The target is EIIAB-Man, or a domain of it: MKINLVRIDDRLIHGQVATVWSKEANAQRIIICSDEVAKDQIRKTLLLQVGPPGVKVSVVDVAKAVRVYNNPKYEKDTVFFLYTCPQDVLRMAEAGVPIKSVNIGGMAFKTGKTQITKAVSVDESDIAAFKKLHEMGIELEIRPVATDKKVDLMSKIEGIEG

The starting design is an 86-residue helical minibinder: DDDDDDEDMTEEEQLAKLRRLMKEAKKNDKSFIEAVYQFIDMAISLFEMIIYIYHHHHHHNEEDEKIIIQLIIRLINLIELLIAFL

In silico complex, binder last:
Amino acid sequence: MKINLVRIDDRLIHGQVATVWSKEANAQRIIICSDEVAKDQIRKTLLLQVGPPGVKVSVVDVAKAVRVYNNPKYEKDTVFFLYTCPQDVLRMAEAGVPIKSVNIGGMAFKTGKTQITKAVSVDESDIAAFKKLHEMGIELEIRPVATDKKVDLMSKIEGIEG
Amino acid sequence: DDDDDDEDMTEEEQLAKLRRLMKEAKKNDKSFIEAVYQFIDMAISLFEMIIYIYHHHHHHNEEDEKIIIQLIIRLINLIELLIAFL
Repeated sequence: MKINLVRIDDRLIHGQVATVWSKEANAQRIIICSDEVAKDQIRKTLLLQVGPPGVKVSVVDVAKAVRVYNNPKYEKDTVFFLYTCPQDVLRMAEAGVPIKSVNIGGMAFKTGKTQITKAVSVDESDIAAFKKLHEMGIELEIRPVATDKKVDLMSKIEGIEG
Repeated sequence: DDDDDDEDMTEEEQLAKLRRLMKEAKKNDKSFIEAVYQFIDMAISLFEMIIYIYHHHHHHNEEDEKIIIQLIIRLINLIELLIAFL
């Protein structure tokens, strides 16, 4: 399995993901990896309907994503991994999946989060996960749109008071 | 076999599953409202995809036309399914 893109986007598949980011990744498959979404049968089934033509969509929890990564059946697949939060990315990386870079496309504001860019808001748990990913040598870059310049996520969270 | 569920459902099978799930969700107002929002969000995602491809169509071949038609049919099918439960 060749991982061409790892993206955090809490909207998961929307128009830009289907048309720009999937092409940018040259992906044969989008694997949506979320414990929360994997058990939501309506959202899971709807996500299969919005997959771009010619690209397979799978919705799995983190444990299954690790098994799929290690499965020889998918050895030649080019894959775009799509997450809703950094905690699930961290669990994937800690399980030994080689993640080199994470694009942060969108993390919506909710009560209790601090907005660090227009598209990205974080809480203490998000920050802890990002710090651990950074310590593992993984690039963390904010780009909501593929033509944007990379913004280093770590530079945006350094000044946050806990 | 030993593969995790491989998601080999056809589009028609996916729609049939959505009908069963919507019937179940309608038994509870919170579940039904959440399901309706999820349908609307996915319809918006399909519409965004159609619009993006259409704006770039002037520079592309018949392949893009087939993709647009397929996406419009999916959008219509999702809207028809949602209306059936409203």

The site centres on a target helix running from Gln41 to Val50, which offers the nonpolar side chains of Ile42, Leu46 and Val50 among polar neighbours. Asp40 lies at one end and a loop carrying Pro53 at the other, and a second stretch, from Arg11 to Lys23, lies alongside. The binder meets this surface mainly with its helices 2, 3 and 4.

All structures here are computer models, and all effects on binding are predicted from them rather than measured. Each mutant is built on, and compared with, the best design so far, called the working design.

## Mutant 1: Q14S, L18M

The Q14S/L18M variant is predicted to bind far worse and is dropped. In binder helix 2, Ser14 keeps the hydrogen bond to target Gln49 but loses glutamine's packing against Leu48. Met18 adds target Ile42 to leucine's contacts, while binder Lys17 slips off target Thr45. The lost packing may matter, but the two mutations cannot be judged separately.

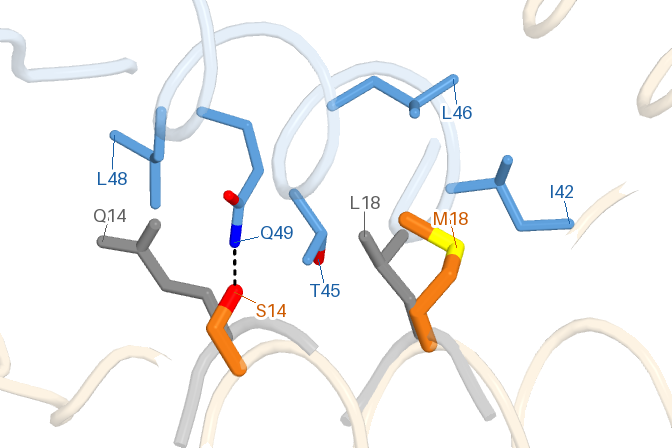
Q14S and L18M near target Ile42, Thr45, Leu46, Leu48 and Gln49, with old side chains gray, new ones orange and target residues blue. Each close-up shows one of several predicted models, with close polar atoms joined by dashes; only those that persist from model to model count as bonds in the text.

## Mutant 2: E7D, E11Q, Q38F, L78A

The E7D/E11Q/Q38F/L78A mutant is expected to bind far less avidly than the working design. Phe38 still rests against target Arg43 but cannot make glutamine's hydrogen bonds to Asp40 and the Arg43 backbone. Ala78 no longer reaches target Gln49, which binder position 11 only grazes before and after. A new salt bridge from Asp7 to target Arg29 apparently cannot compensate.

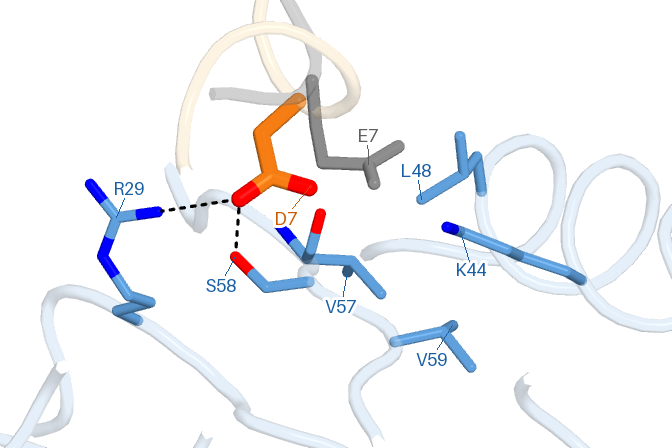
E7D with target Arg29, Ser58 and nearby residues.

## Mutant 3: K17S, L78V

Should K17S and L78V be made, recognition of the target is predicted to deteriorate sharply. Binder Lys17 hydrogen-bonds to target Gln41 and lies against Thr45, whereas serine only brushes Thr45. Val78 loses leucine's contact with target Gln49. Both replacements seem too short to span the gap.

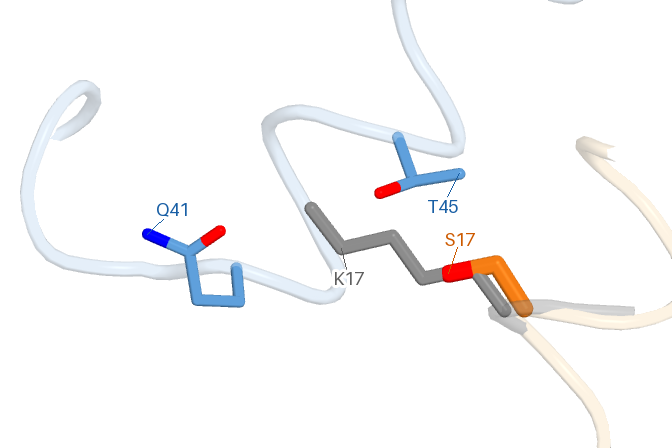
K17S with target Gln41 and Thr45.

## Mutant 4: L21T, Q38K

L21T with Q38K is predicted to weaken binding greatly. Thr21 still meets target Gln41 and Ile42, though with less nonpolar surface than leucine. Lys38 forms a salt bridge with target Asp40 and touches Ile42, but gives up glutamine's hold on Arg43. Pairing opposite charges does not guarantee a better interface.

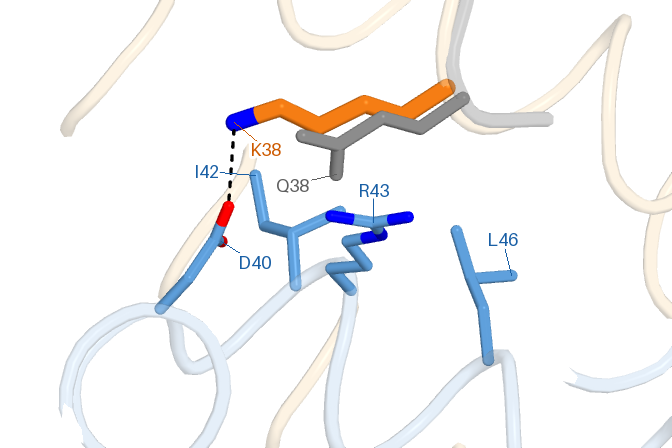
Q38K with target Asp40, Ile42, Arg43 and Leu46.

## Mutant 5: D41A, R74K

After D41A and R74K, the computed affinity is about the same, and neither is kept. Ala41 gives up the salt bridge to target Arg11. Lys74 keeps arginine's hydrogen bond to the target backbone at Gln49 but not at Gly51. These lost links look dispensable, perhaps because water readily replaces them.

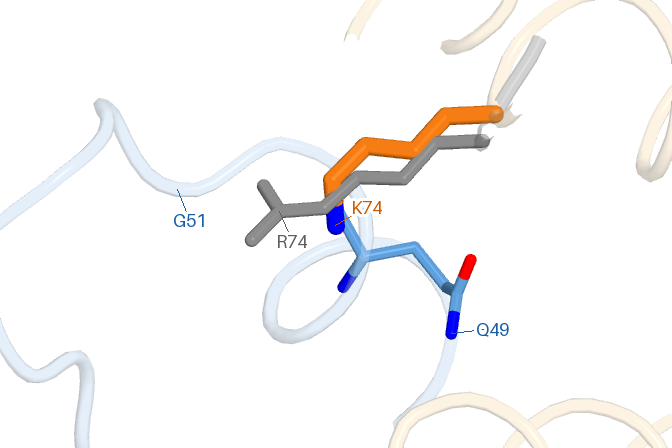
R74K with target Gln49 and Gly51.

## Mutant 6: L21F, Q38L, F39T, L71V

The L21F/Q38L/F39T/L71V variant is modelled as a worse binder and is set aside. Phe21, Thr39 and Val71 keep their predecessors' target partners. Leu38 lies against target Arg43 but cannot supply glutamine's hydrogen bonds, and those from binder Lys17 and Ser45 also vanish. This loss of polar contacts is a plausible cause.

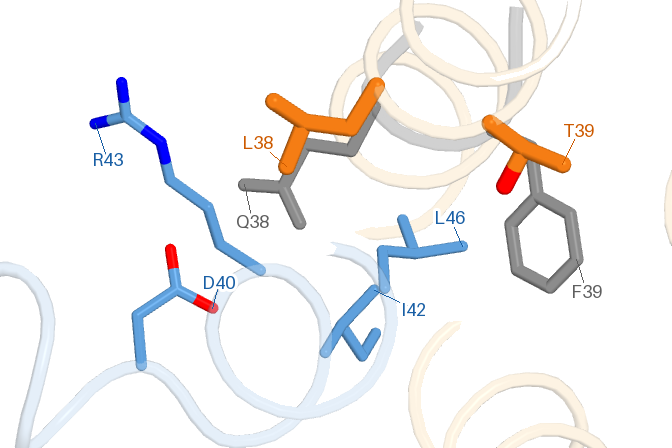
Q38L and F39T with target Asp40, Ile42, Arg43 and Leu46.

## Mutant 7: D4E, E7I, A25H, Q38E

The D4E/E7I/A25H/Q38E mutant is expected to bind less avidly than the working design. Ile7 spreads over target Arg29, Ser58, Val68 and Tyr74, Glu4 gains a backbone hydrogen bond to target Arg67, and His25 meets target Ile42. However, Glu38 puts a negative charge beside target Asp40, and binder Glu48 loses its salt bridge to target Arg11. These costs may outweigh the added contacts.

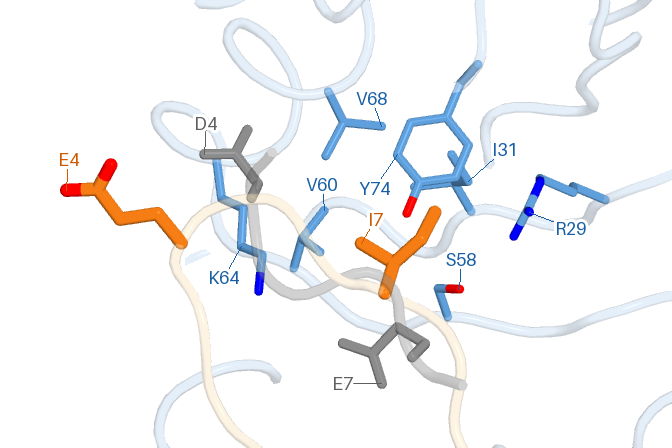
E7I and D4E near target Arg29, Ser58, Lys64, Val68 and Tyr74, with the old binder overlaid on the new pose.

## Mutant 8: E7W, E11N

Should E7W and E11N be made, predicted recognition continues essentially unaltered, so the working design stands. Trp7 reaches beyond target Ser58 to Arg29, Ile31, Val68 and Tyr74, and Asn11 hydrogen-bonds to target Gln49, while binder Ile53 leaves target Thr19. Extra contact from helix 1 again brings no evident benefit.

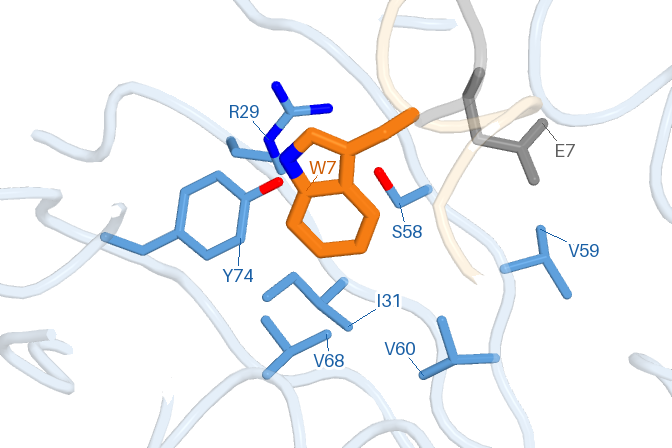
E7W with target Arg29, Ile31, Ser58, Val68 and Tyr74.

## Mutant 9: L15A, M49P

L15A with M49P is predicted to weaken binding severely. Binder position 15 only skims the target either way. Pro49 keeps methionine's contact with target Ala18 but loses Thr19, and binder Gln14, Ala35 and Ser45 also lose contacts. Proline lacks the backbone NH needed for helical hydrogen bonding, so it may distort helix 3.

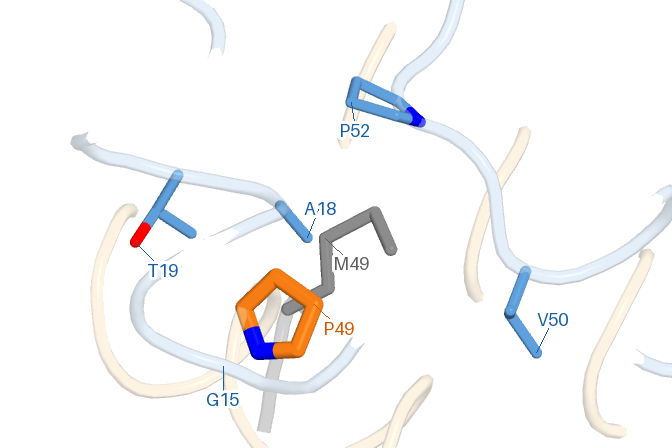
M49P with target Gly15, Ala18, Thr19 and Val50.

## Mutant 10: D2E, D3S, E34K, M49Q

After D2E, D3S, E34K and M49Q, the computed affinity is higher, and this mutant becomes the working design. Binder Glu34 has no stable partner, but Lys34 forms a salt bridge with target Asp40. Binder Gln49 retains methionine's packing against target Ala18 and Thr19, adds Gly15, and hydrogen-bonds to the Val50 backbone. Either change could explain the gain, whereas Glu2 and Ser3 merely graze target Lys64.

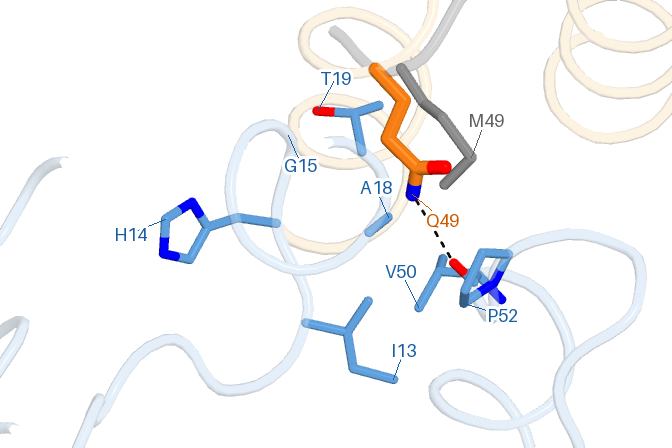
M49Q with target Gly15, Ala18, Thr19 and Val50.

## Mutant 11: I67K, I83A

The I67K/I83A variant shows no predicted gain or loss and is not adopted. Lys67 rests on target Pro53 as isoleucine does, presumably through the hydrocarbon part of its side chain. Binder position 83 makes no lasting target contact in either form.

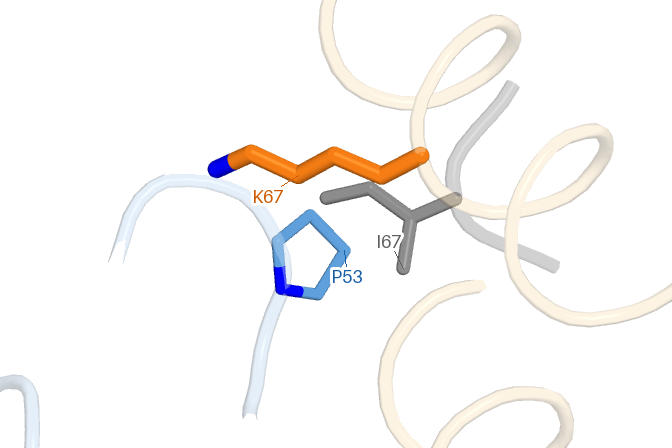
I67K with target Pro53.

## Mutant 12: E13Q, M42A

The E13Q/M42A mutant is expected to bind more avidly than the working design and replaces it. Binder position 13 stays off the interface. Met42 touches target Leu46, Leu47 and Val50, whereas Ala42 touches only Leu46, and binder Phe39 now reaches target Ile42. The smaller residue may let the helices settle together, though the charge removed at position 13 could also contribute.

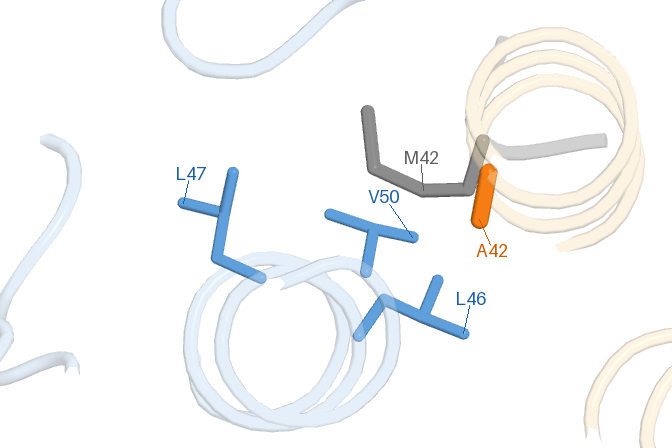
M42A with target Leu46, Leu47 and Val50.

## Mutant 13: E7Q, E11L, S45Q, L78A

Should E7Q, E11L, S45Q and L78A be made, recognition is predicted to deteriorate greatly. In the working design, Glu7 now pairs with target Arg29 and hydrogen-bonds to Ser58, and Glu11 makes a backbone hydrogen bond to target Gln49. These links all disappear. Gln45 packs against target Ile13, His14 and Val50 but loses serine's hydrogen bond to the Ile13 backbone, and Ala78 abandons target Leu46 and Gln49. The damage may well be shared.

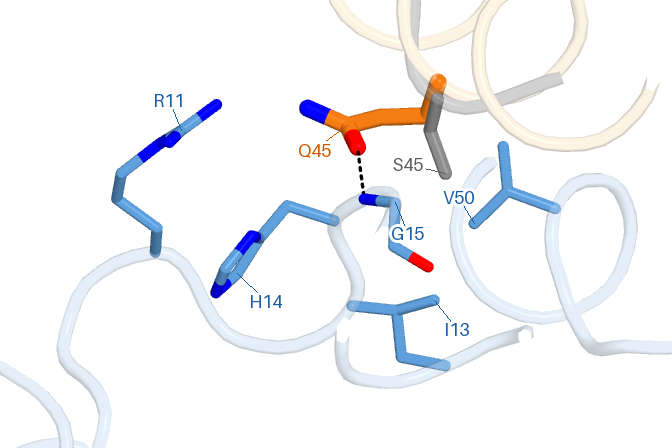
S45Q with target Ile13, His14, Gly15 and Val50.

## Mutant 14: I67K, Q70I

I67K with Q70I is predicted to leave binding about unchanged, and neither is retained. Lys67 again preserves the contact with target Pro53, and Ile70 packs there where glutamine hardly reaches. More nonpolar surface against this proline seems to add little.

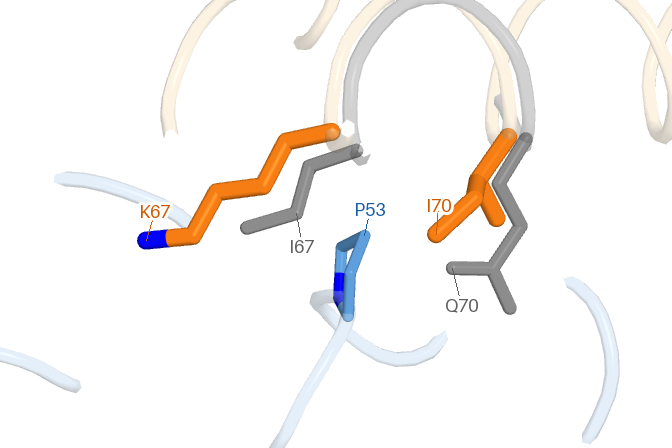
I67K and Q70I with target Pro53.

## Mutant 15: E11D, E65I, I69S, A84S

After E11D, E65I, I69S and A84S, the modelled affinity is much the same, so the working design stays. The shorter Asp11 loses the backbone hydrogen bond to target Gln49, suggesting that this bond is optional. The other mutated positions have no stable target partners before or after.

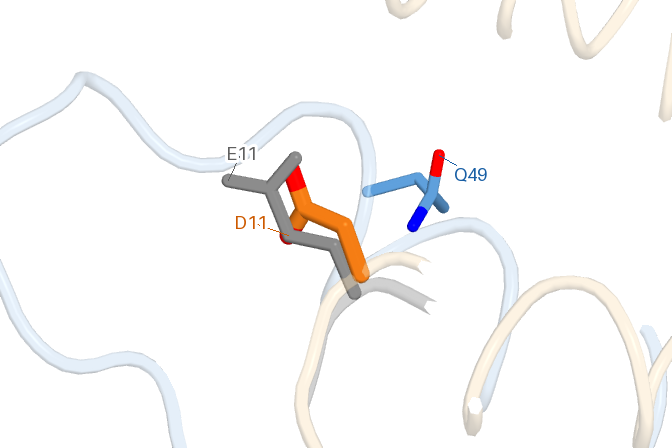
E11D with target Gln49.

## Mutant 16: I33E, H56N

The I33E/H56N variant brings neither gain nor loss in predicted binding and is not carried forward. Both positions lie in binder helix 3, but neither the old nor the new side chains engage the target.

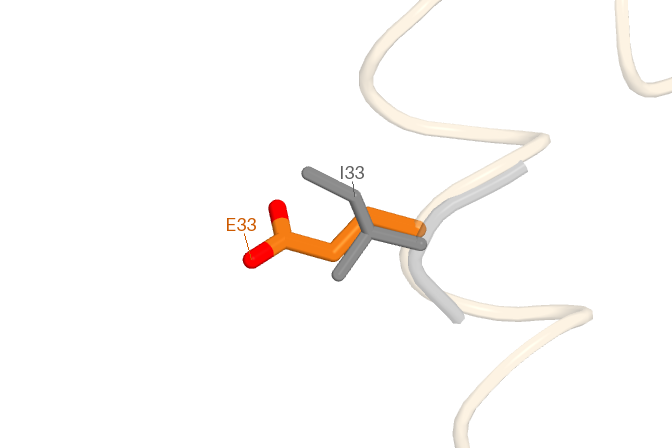
I33E, with no target residue close enough to be drawn.

## Mutant 17: D4E, I67K

The D4E/I67K mutant is expected to bind much as the working design does and does not replace it. Glu4 loses only aspartate's glancing contact with target Lys64 and Tyr74, while Lys67 still lies against target Pro53.

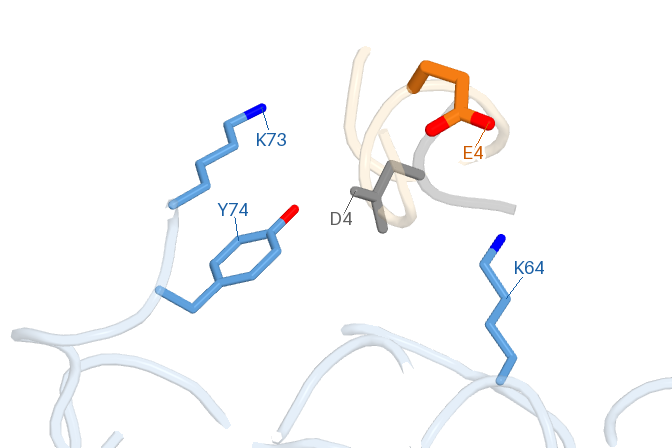
D4E with target Lys64, Lys73 and Tyr74.

## The final design and what the target favors

The best design is mutant 12, which carries D2E, D3S, E13Q, E34K, M42A and M49Q. It is predicted to bind far better than the start, with a confidently modelled interface.

Its sequence is: DESDDDEDMTEEQQLAKLRRLMKEAKKNDKSFIKAVYQFIDAAISLFEQIIYIYHHHHHHNEEDEKIIIQLIIRLINLIELLIAFL

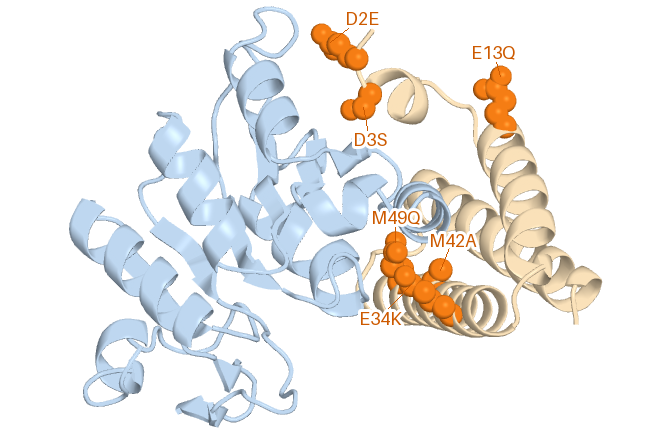
The final complex, with the target pale blue, the binder pale orange and side chains that differ from the start as orange spheres.

The predictions favor nonpolar cover for the target helix bearing Ile42, Leu46 and Val50, supplied by binder Leu18, Leu21, Phe39, Leu46 and Leu78, with a small alanine at position 42. Long polar side chains, binder Gln14 and Lys17, line the edge of this patch.

Near target Asp40, they favor a neutral hydrogen-bonding glutamine at binder position 38 and a positive charge at 34. Further along helix 3, binder Ser45, Glu48 and Gln49 hydrogen-bond to the target backbone, and Tyr52 covers target Thr19 and Val20. Against target Pro53, binder position 67 accepts isoleucine or lysine, and extra packing there or from helix 1 earns no evident reward.

Because the mutations come in groups, each residue's role is an inference. The most consistent warnings are against replacing binder Gln38 or shortening Leu78, since every mutant doing either has weaker predicted binding. On thinner evidence, the predictions also disfavor shortening binder Gln14 or Lys17, enlarging Ser45, and placing proline within helix 3.